Our target is a bacterial YCII-related domain-containing protein, possibly just one domain of it.

Here is its sequence: MKYFIVEGILKKQEKVDESIMKEHMAYTQKAMDTGLILMSGLKADMSGGIFVIKSESIEKLMEYLSSEPFKVSGIQDYKVIEFSAHYFNQSPSKWFDN

The site combines helical residues such as Met21, Met25, Gln29 and Phe70, the strand residues Leu10 and Leu42, and loops spanning Lys11 to Val16 and Ala44 to Gly48.

We start from this nanobody: QVQLVESGGGLAQAGGSLRLSCAASGRTSSIDLSAWFRQPPGKEREFVAAGYRDDGNTYYADSVKGRFTISRDNAKNTVYLQMNSLKPEDTAVYYCAASLLSSRWAVAAFLYWGQGTQVTVSS

Predicted starting complex, target first:
């Protein structure tokens, strides 16, 4: 299993409507529910999101991202950084909890 | 559906202040992120400020940090942008935007937008 940071780069905000938003949320929620996404959030300048995700390979990850509704519609592109996971703190929700 | 209506724009002198308001109506209880964007004449729309409903975190574009403050009144479903130390470069149409639950799924897309309010800063 390999680990990645995925950066979403928002391109065509004007194409977003309720339908495509719902599809995007369902697509990413499935990865969250199956335990592939560790955490997610938004870039501070609101230019896109960030995921920390695992996959069997970069090829499988790119296949997953290529079918993502925002990517398919030209709304958002993705960049990927592979990393090795070595040192851990408590769970992400507790780590970010104030 | 959520509707957003901006108000408070107008003419200001350099060094002056304005306060913009963004009143939300409709299904407002599901809004988790509110933001201000602006479009200067002849330029693309750019991020100004954002605020999360639940944790109170705020974020600002570098060009407005220290001069502008985003805040909210949840009882009135209204988001504010206090603009101090105004500069001619702040001249733009200011748009209020809102996103539903987007912080939970890393969705930086704003589904709802206001019509915009003109801010003009003269020297």

Numbering is sequential along each chain, with no antibody scheme. Structures and outcomes are computed, not measured, so however plausible, they remain predictions. Each candidate mutates the binder and faces the best design so far, the incumbent.

## Candidate 1: V107Y and A109F

We begin in CDR3, where Val107 touches the target's His24 and Phe70, and Ala109 its Val16 and Phe70. The double variant is predicted to bind about as strongly, so we keep the starting design. Tyr107 reaches the target's Thr28, Phe51 and Tyr78, and Phe109 reaches Leu10. But the pose shifts and the binder's Phe110 and Leu111 lose contacts, perhaps cancelling the gains.

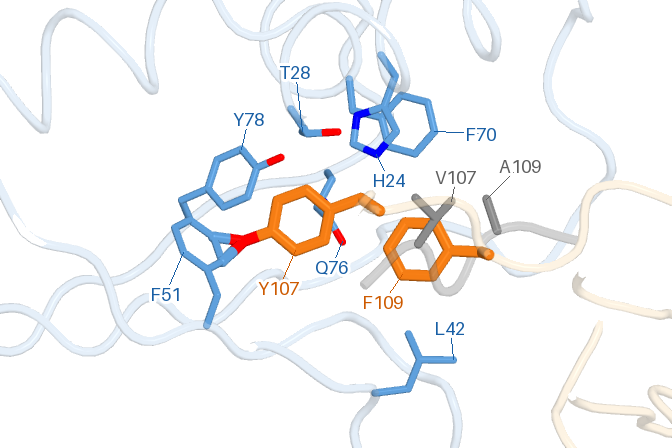
V107Y and A109F near target His24, Phe51 and Phe70, with old side chains gray, new ones orange and target residues blue. Dashes in these pictures mark polar contacts in a single prediction; some don't hold up in repeat predictions, and the text doesn't count them.

## Candidate 2: W105R

Trp105, in CDR3, rests on the target's Met25. Relative to the incumbent, predicted binding improves, and we carry W105R forward. Arginine hydrogen-bonds to the target's Gln29, and its backbone to Ser40. A flexible, polar side chain may suit this partly polar helix face better than a rigid ring.

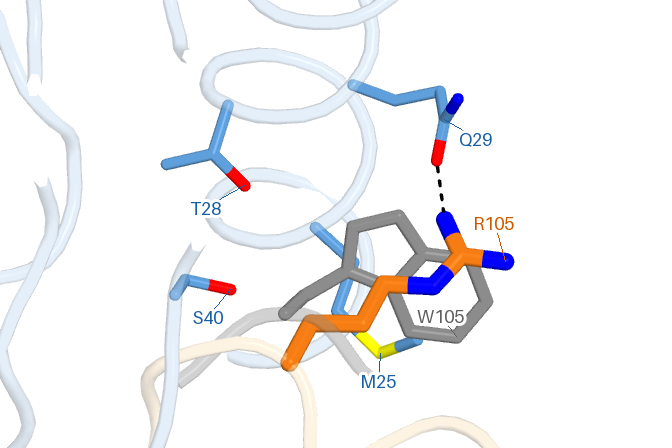
W105R with target Met25, Gln29 and Ser40.

## Candidate 3: R105Y

Now tyrosine replaces that hydrogen-bonding arginine. With R105Y, the modelled complex seems more loosely bound. Tyrosine lies against the target's Met25 and still bonds to Gln29, but the Ser40 bond goes, along with framework contacts to Gln13 and Glu14. Reaching Gln29 is apparently not enough, and arginine's flexibility or charge may matter.

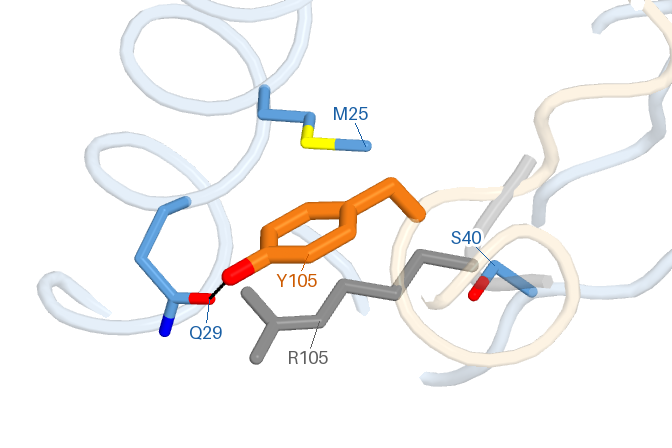
R105Y with target Met25, Gln29 and Ser40.

## Candidate 4: Y59I

In CDR2, Tyr59 sits against the target's Ala44. The Y59I variant is expected to bind far less strongly. Isoleucine only grazes Ala44 and Met46, and the binder's Leu33 loses Met46. A shorter, branched side chain may support this target loop less well than a broad ring.

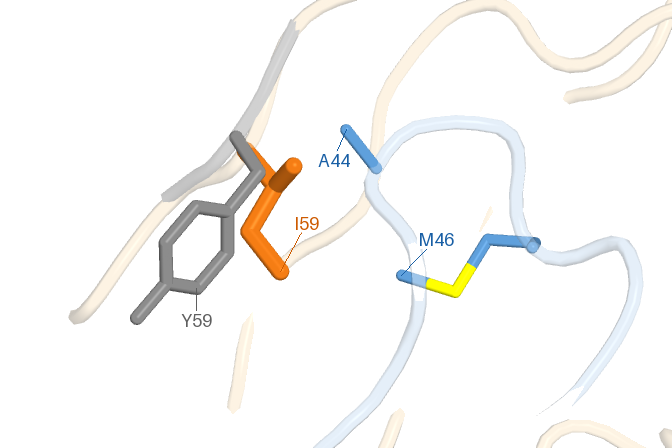
Y59I near target Ala44 and Met46, with the old binder overlaid on the new pose.

## Candidate 5: R104Y

Arg104, in CDR3, only brushes the target's Leu42. Against the incumbent, predicted binding deteriorates. Tyr104 settles on the target's Gln29, while the binder's Arg105 loses its bonds to Gln29 and Ser40. The ring seems to displace a useful neighbour.

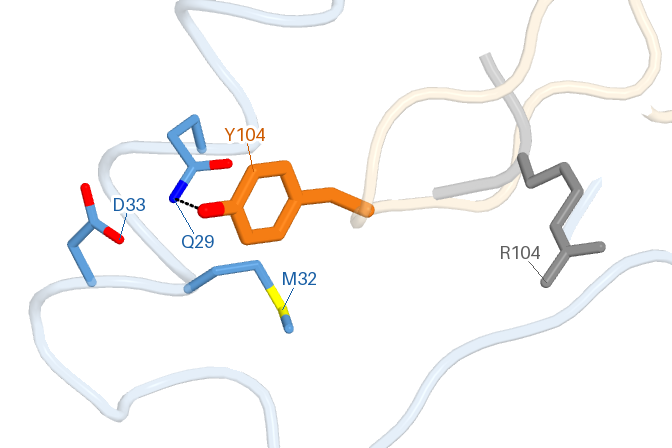
R104Y near target Gln29, Met32 and Asp33, with the old binder overlaid on the new pose.

## Candidate 6: F110Y

Phe110, in CDR3, touches the target's Met46 and makes a backbone-to-backbone hydrogen bond with Val16. With F110Y, the complex looks looser in the prediction. The pose shifts, and tyrosine bonds to the Val16 backbone but leaves Met46 for Glu18 and Met21. The binder's Ala50 and Tyr52 lose Met46 too. The added hydroxyl may favor an arrangement that encloses this methionine less well.

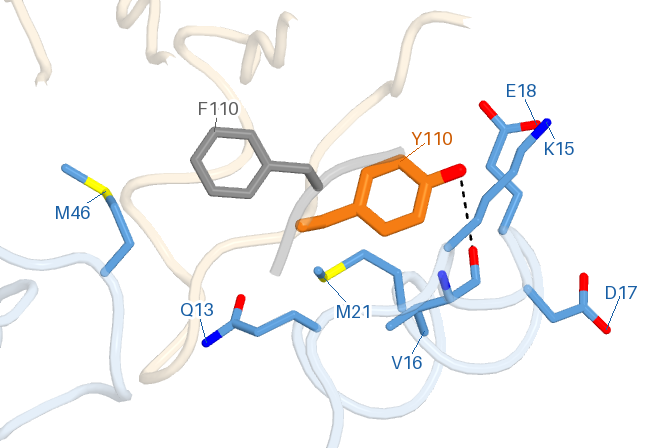
F110Y with target Val16, Glu18, Met21 and Met46.

## Candidate 7: S99N

Ser99, at the start of CDR3, has no lasting contact with the target. The S99N variant is predicted to bind more strongly, and the mutation joins W105R in the incumbent. Asparagine just skims the target's Met21, and the binder's Arg105 gives up its Ser40 bond. These contacts don't explain the gain, though an effect on loop shape is possible.

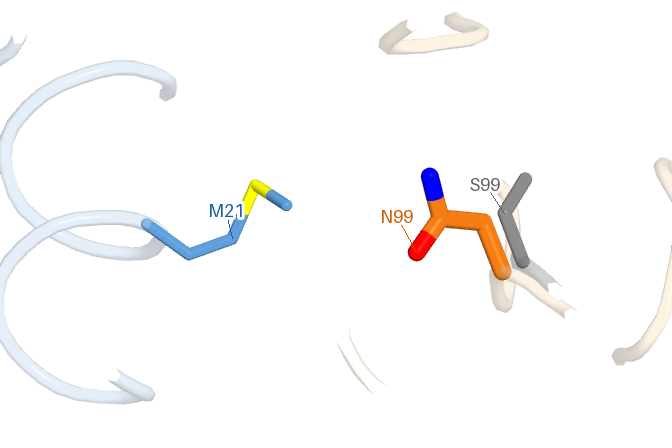
S99N beside target Met21.

## Candidate 8: L33M

Leu33, in CDR1, leans on the target's Met46. Relative to the incumbent, computed binding weakens. Met33 touches both Leu42 and Met46, but the binder's Tyr52 loses Met46. The longer side chain may crowd an already snug cluster.

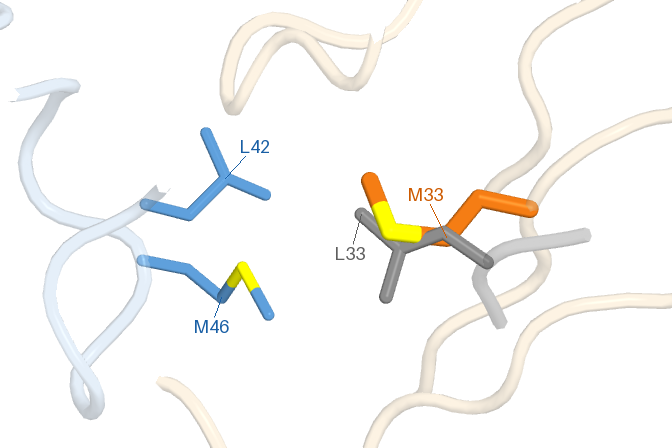
L33M with target Leu42 and Met46.

## Candidate 9: Y59L and A106S

Tyr59 rests on the target's Ala44, and Ala106, in CDR3, grazes Leu42. With both mutations, the modelled complex seems about as tightly bound, so the incumbent stays. Leucine keeps Ala44, while serine makes only faint contacts. The binder's Ala50 and Tyr52 lose Met46, but its Arg104 gains Met25 and a bond to Gln29, which may compensate.

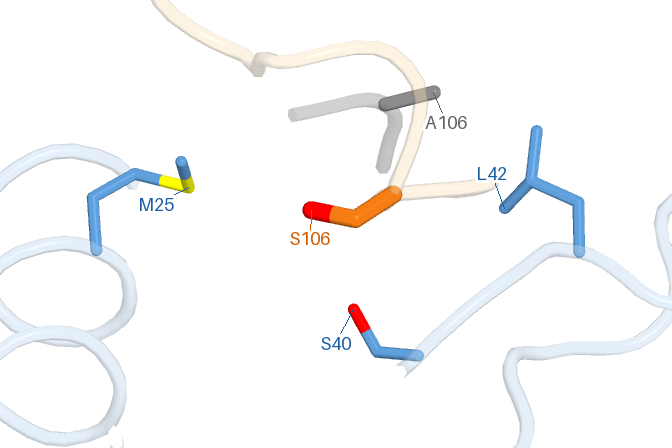
A106S with target Met25, Ser40 and Leu42.

## Candidate 10: R105L and F110V

Arg105 now touches the target's Met25 and bonds to Thr28 and Gln29, while Phe110 holds Val16 and Met46. This variant is expected to bind much less strongly. Leu105 keeps Met25 but bonds to Gln29 only through its backbone. Val110 keeps Met46 without the Val16 bond, and the binder's Val107 loses Met21, His24 and Phe70. CDR3 appears to come unseated, though we can't divide the blame.

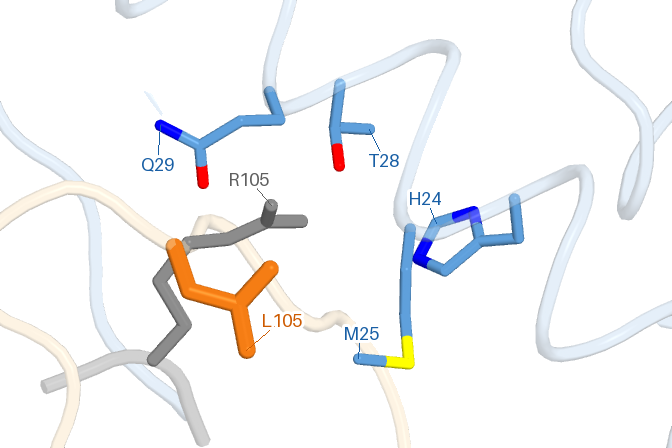
R105L with target Met25, Thr28 and Gln29.

## Candidate 11: Y52F and L111F

Tyr52, in CDR2, touches the target's Met46. Leu111, in CDR3, lies against Glu18 and Met21, its backbone bonded to Lys15. Against the incumbent, predicted binding deteriorates sharply. Phe52 trades Met46 for Leu42, and Phe111 retains only Glu18. Either the missing hydroxyl or the added bulk could be responsible.

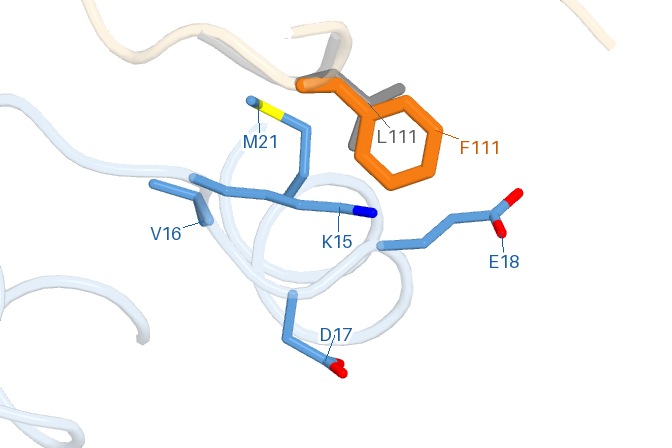
L111F with target Lys15, Glu18 and Met21.

## Candidate 12: A106S

Next we change only Ala106, with its glancing contact to the target's Leu42. With A106S, the complex is expected to be about as tightly bound, and we keep the incumbent. Serine brushes the target's Ser40, Gly41, Leu42 and Gly49, while the binder's Val107 loses His24. The hydroxyl seems to fit without finding a partner.

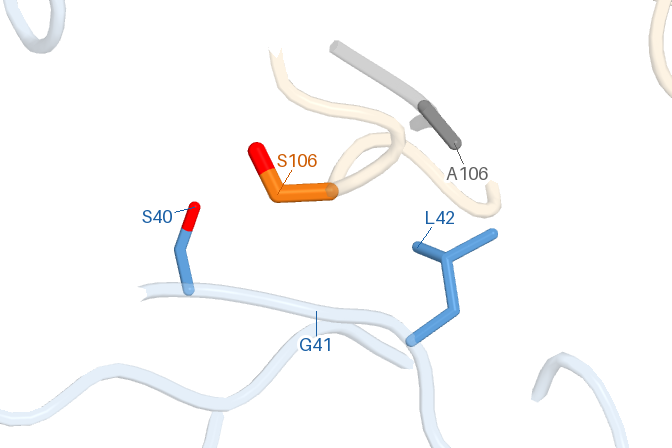
A106S with target Ser40, Gly41 and Leu42.

## Candidate 13: L33F and A50I

Leu33 and CDR2's Ala50 both meet the target's Met46. The double variant is predicted to bind less strongly. Both new residues keep that contact and Phe33 adds Leu42, but the binder's Tyr52 loses Met46, just as with L33M. Crowding is again plausible, from either mutation.

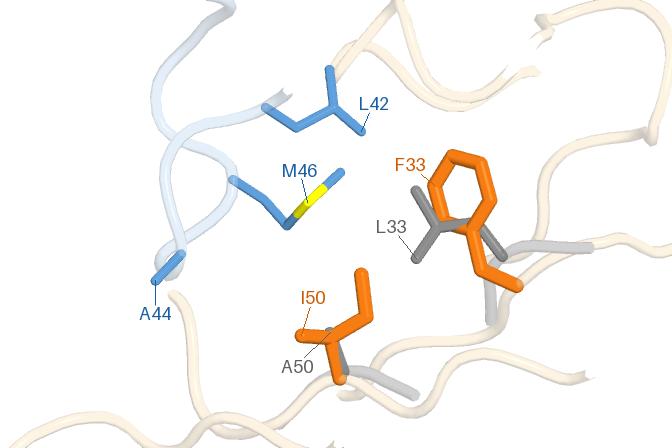
L33F and A50I with target Leu42, Ala44 and Met46.

## Candidate 14: Y59L

Here leucine alone replaces the tyrosine on the target's Ala44. Relative to the incumbent, predicted binding declines. Leucine keeps Ala44, yet the binder's Ala50 and Tyr52 lose Met46. Those losses also occurred alongside A106S, but this time Arg104 gains nothing to offset them. Both aliphatic replacements thus suggest that the ring helps position the binder around Met46.

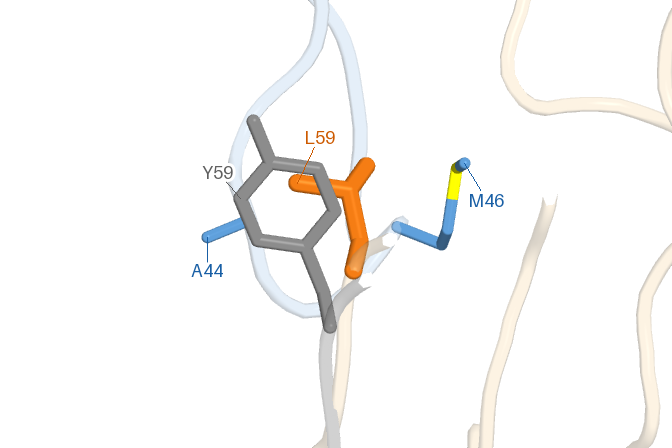
Y59L with target Ala44 and Met46.

## Candidate 15: S102V

Ser102, in CDR3, just reaches the target's Met25. With S102V, the modelled complex seems about as tightly bound, and the incumbent stands. Valine has no consistent target contact, so this position probably contributes little directly.

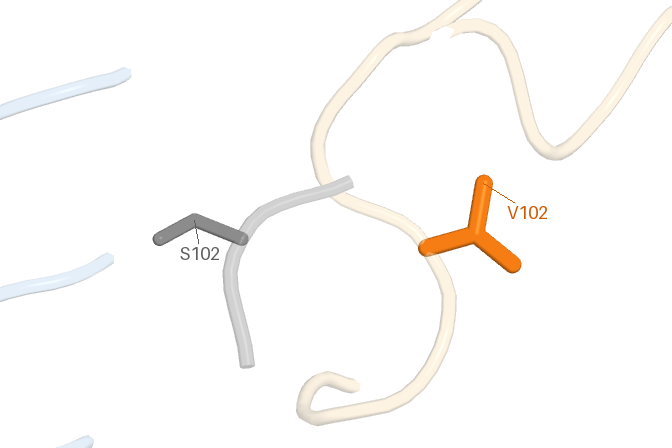
S102V, with the old binder overlaid on the new pose and no target residue close enough to draw.

## Candidate 16: G56D and A106S

Gly56, in CDR2, makes no regular target contact, and Ala106 grazes the target's Leu42. This variant is expected to bind more strongly, and both mutations enter the incumbent. Asp56 also stays clear of the target, while Ser106 brushes His24, Met25 and Leu42. Since A106S alone was neutral, we suspect Asp56 or the combination, but the contacts offer no mechanism.

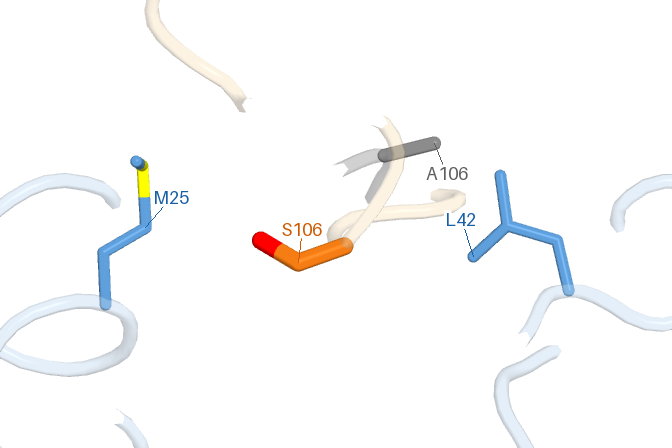
A106S with target Met25 and Leu42.

## Candidate 17: R104I

Arg104 now lightly touches the target's Gln29. Against the incumbent, predicted binding falls steeply. Isoleucine finds no stable contact, and elsewhere the binder's Tyr52 loses Met46, Val107 loses Met25, and Leu111 loses its Lys15 bond. Since tyrosine also fared poorly here, arginine may help organize the loop despite touching so little.

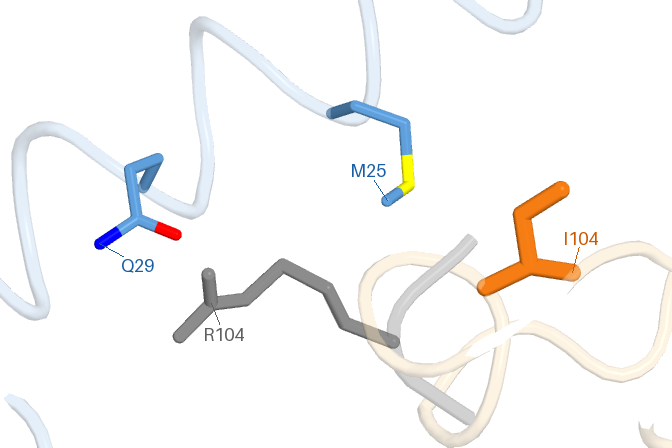
R104I near target Met25 and Gln29.

## What this target wants

The overall best is candidate 16, carrying G56D, S99N, W105R and A106S. It is predicted to bind far better than the start, with a confidently modelled interface.

Here is its sequence: QVQLVESGGGLAQAGGSLRLSCAASGRTSSIDLSAWFRQPPGKEREFVAAGYRDDDNTYYADSVKGRFTISRDNAKNTVYLQMNSLKPEDTAVYYCAANLLSSRRSVAAFLYWGQGTQVTVSS

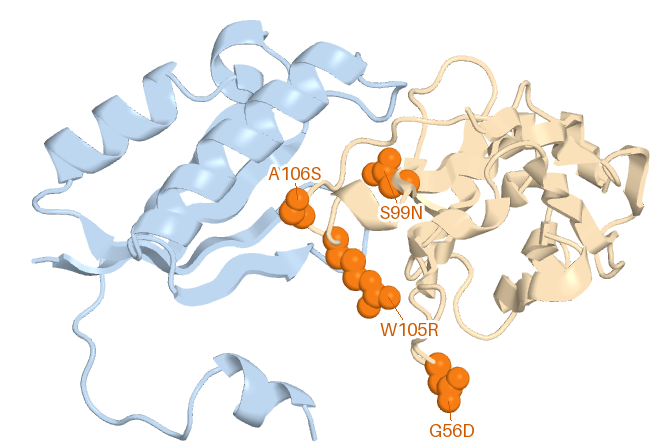
The final complex, with the target pale blue, the binder pale orange and side chains changed from the start as orange spheres.

The predictions favor a close-fitting hydrophobic cradle for the target's Met46, built from the binder's Leu33, Phe47, Ala50, Tyr52, Ala108 and Phe110, with an aromatic Tyr59 on nearby Ala44. In CDR3, compact Val107 and Ala109 cover the hydrophobic patch around the target's Phe70, where aromatics bring no net gain. The backbones of Phe110 and Leu111 bond to the target's Val16 and Lys15, while framework residues Phe37, Arg45 and Trp113 meet its Gln13.

The predictions also favor arginine at binder positions 104 and 105, Asn99, and Asp56 paired with Ser106, although none is among the firm contacts of the final model. What they argue against is crowding Met46, putting aliphatic residues at 59, adding a hydroxyl at 110, or trading those arginines for aromatic or greasy side chains.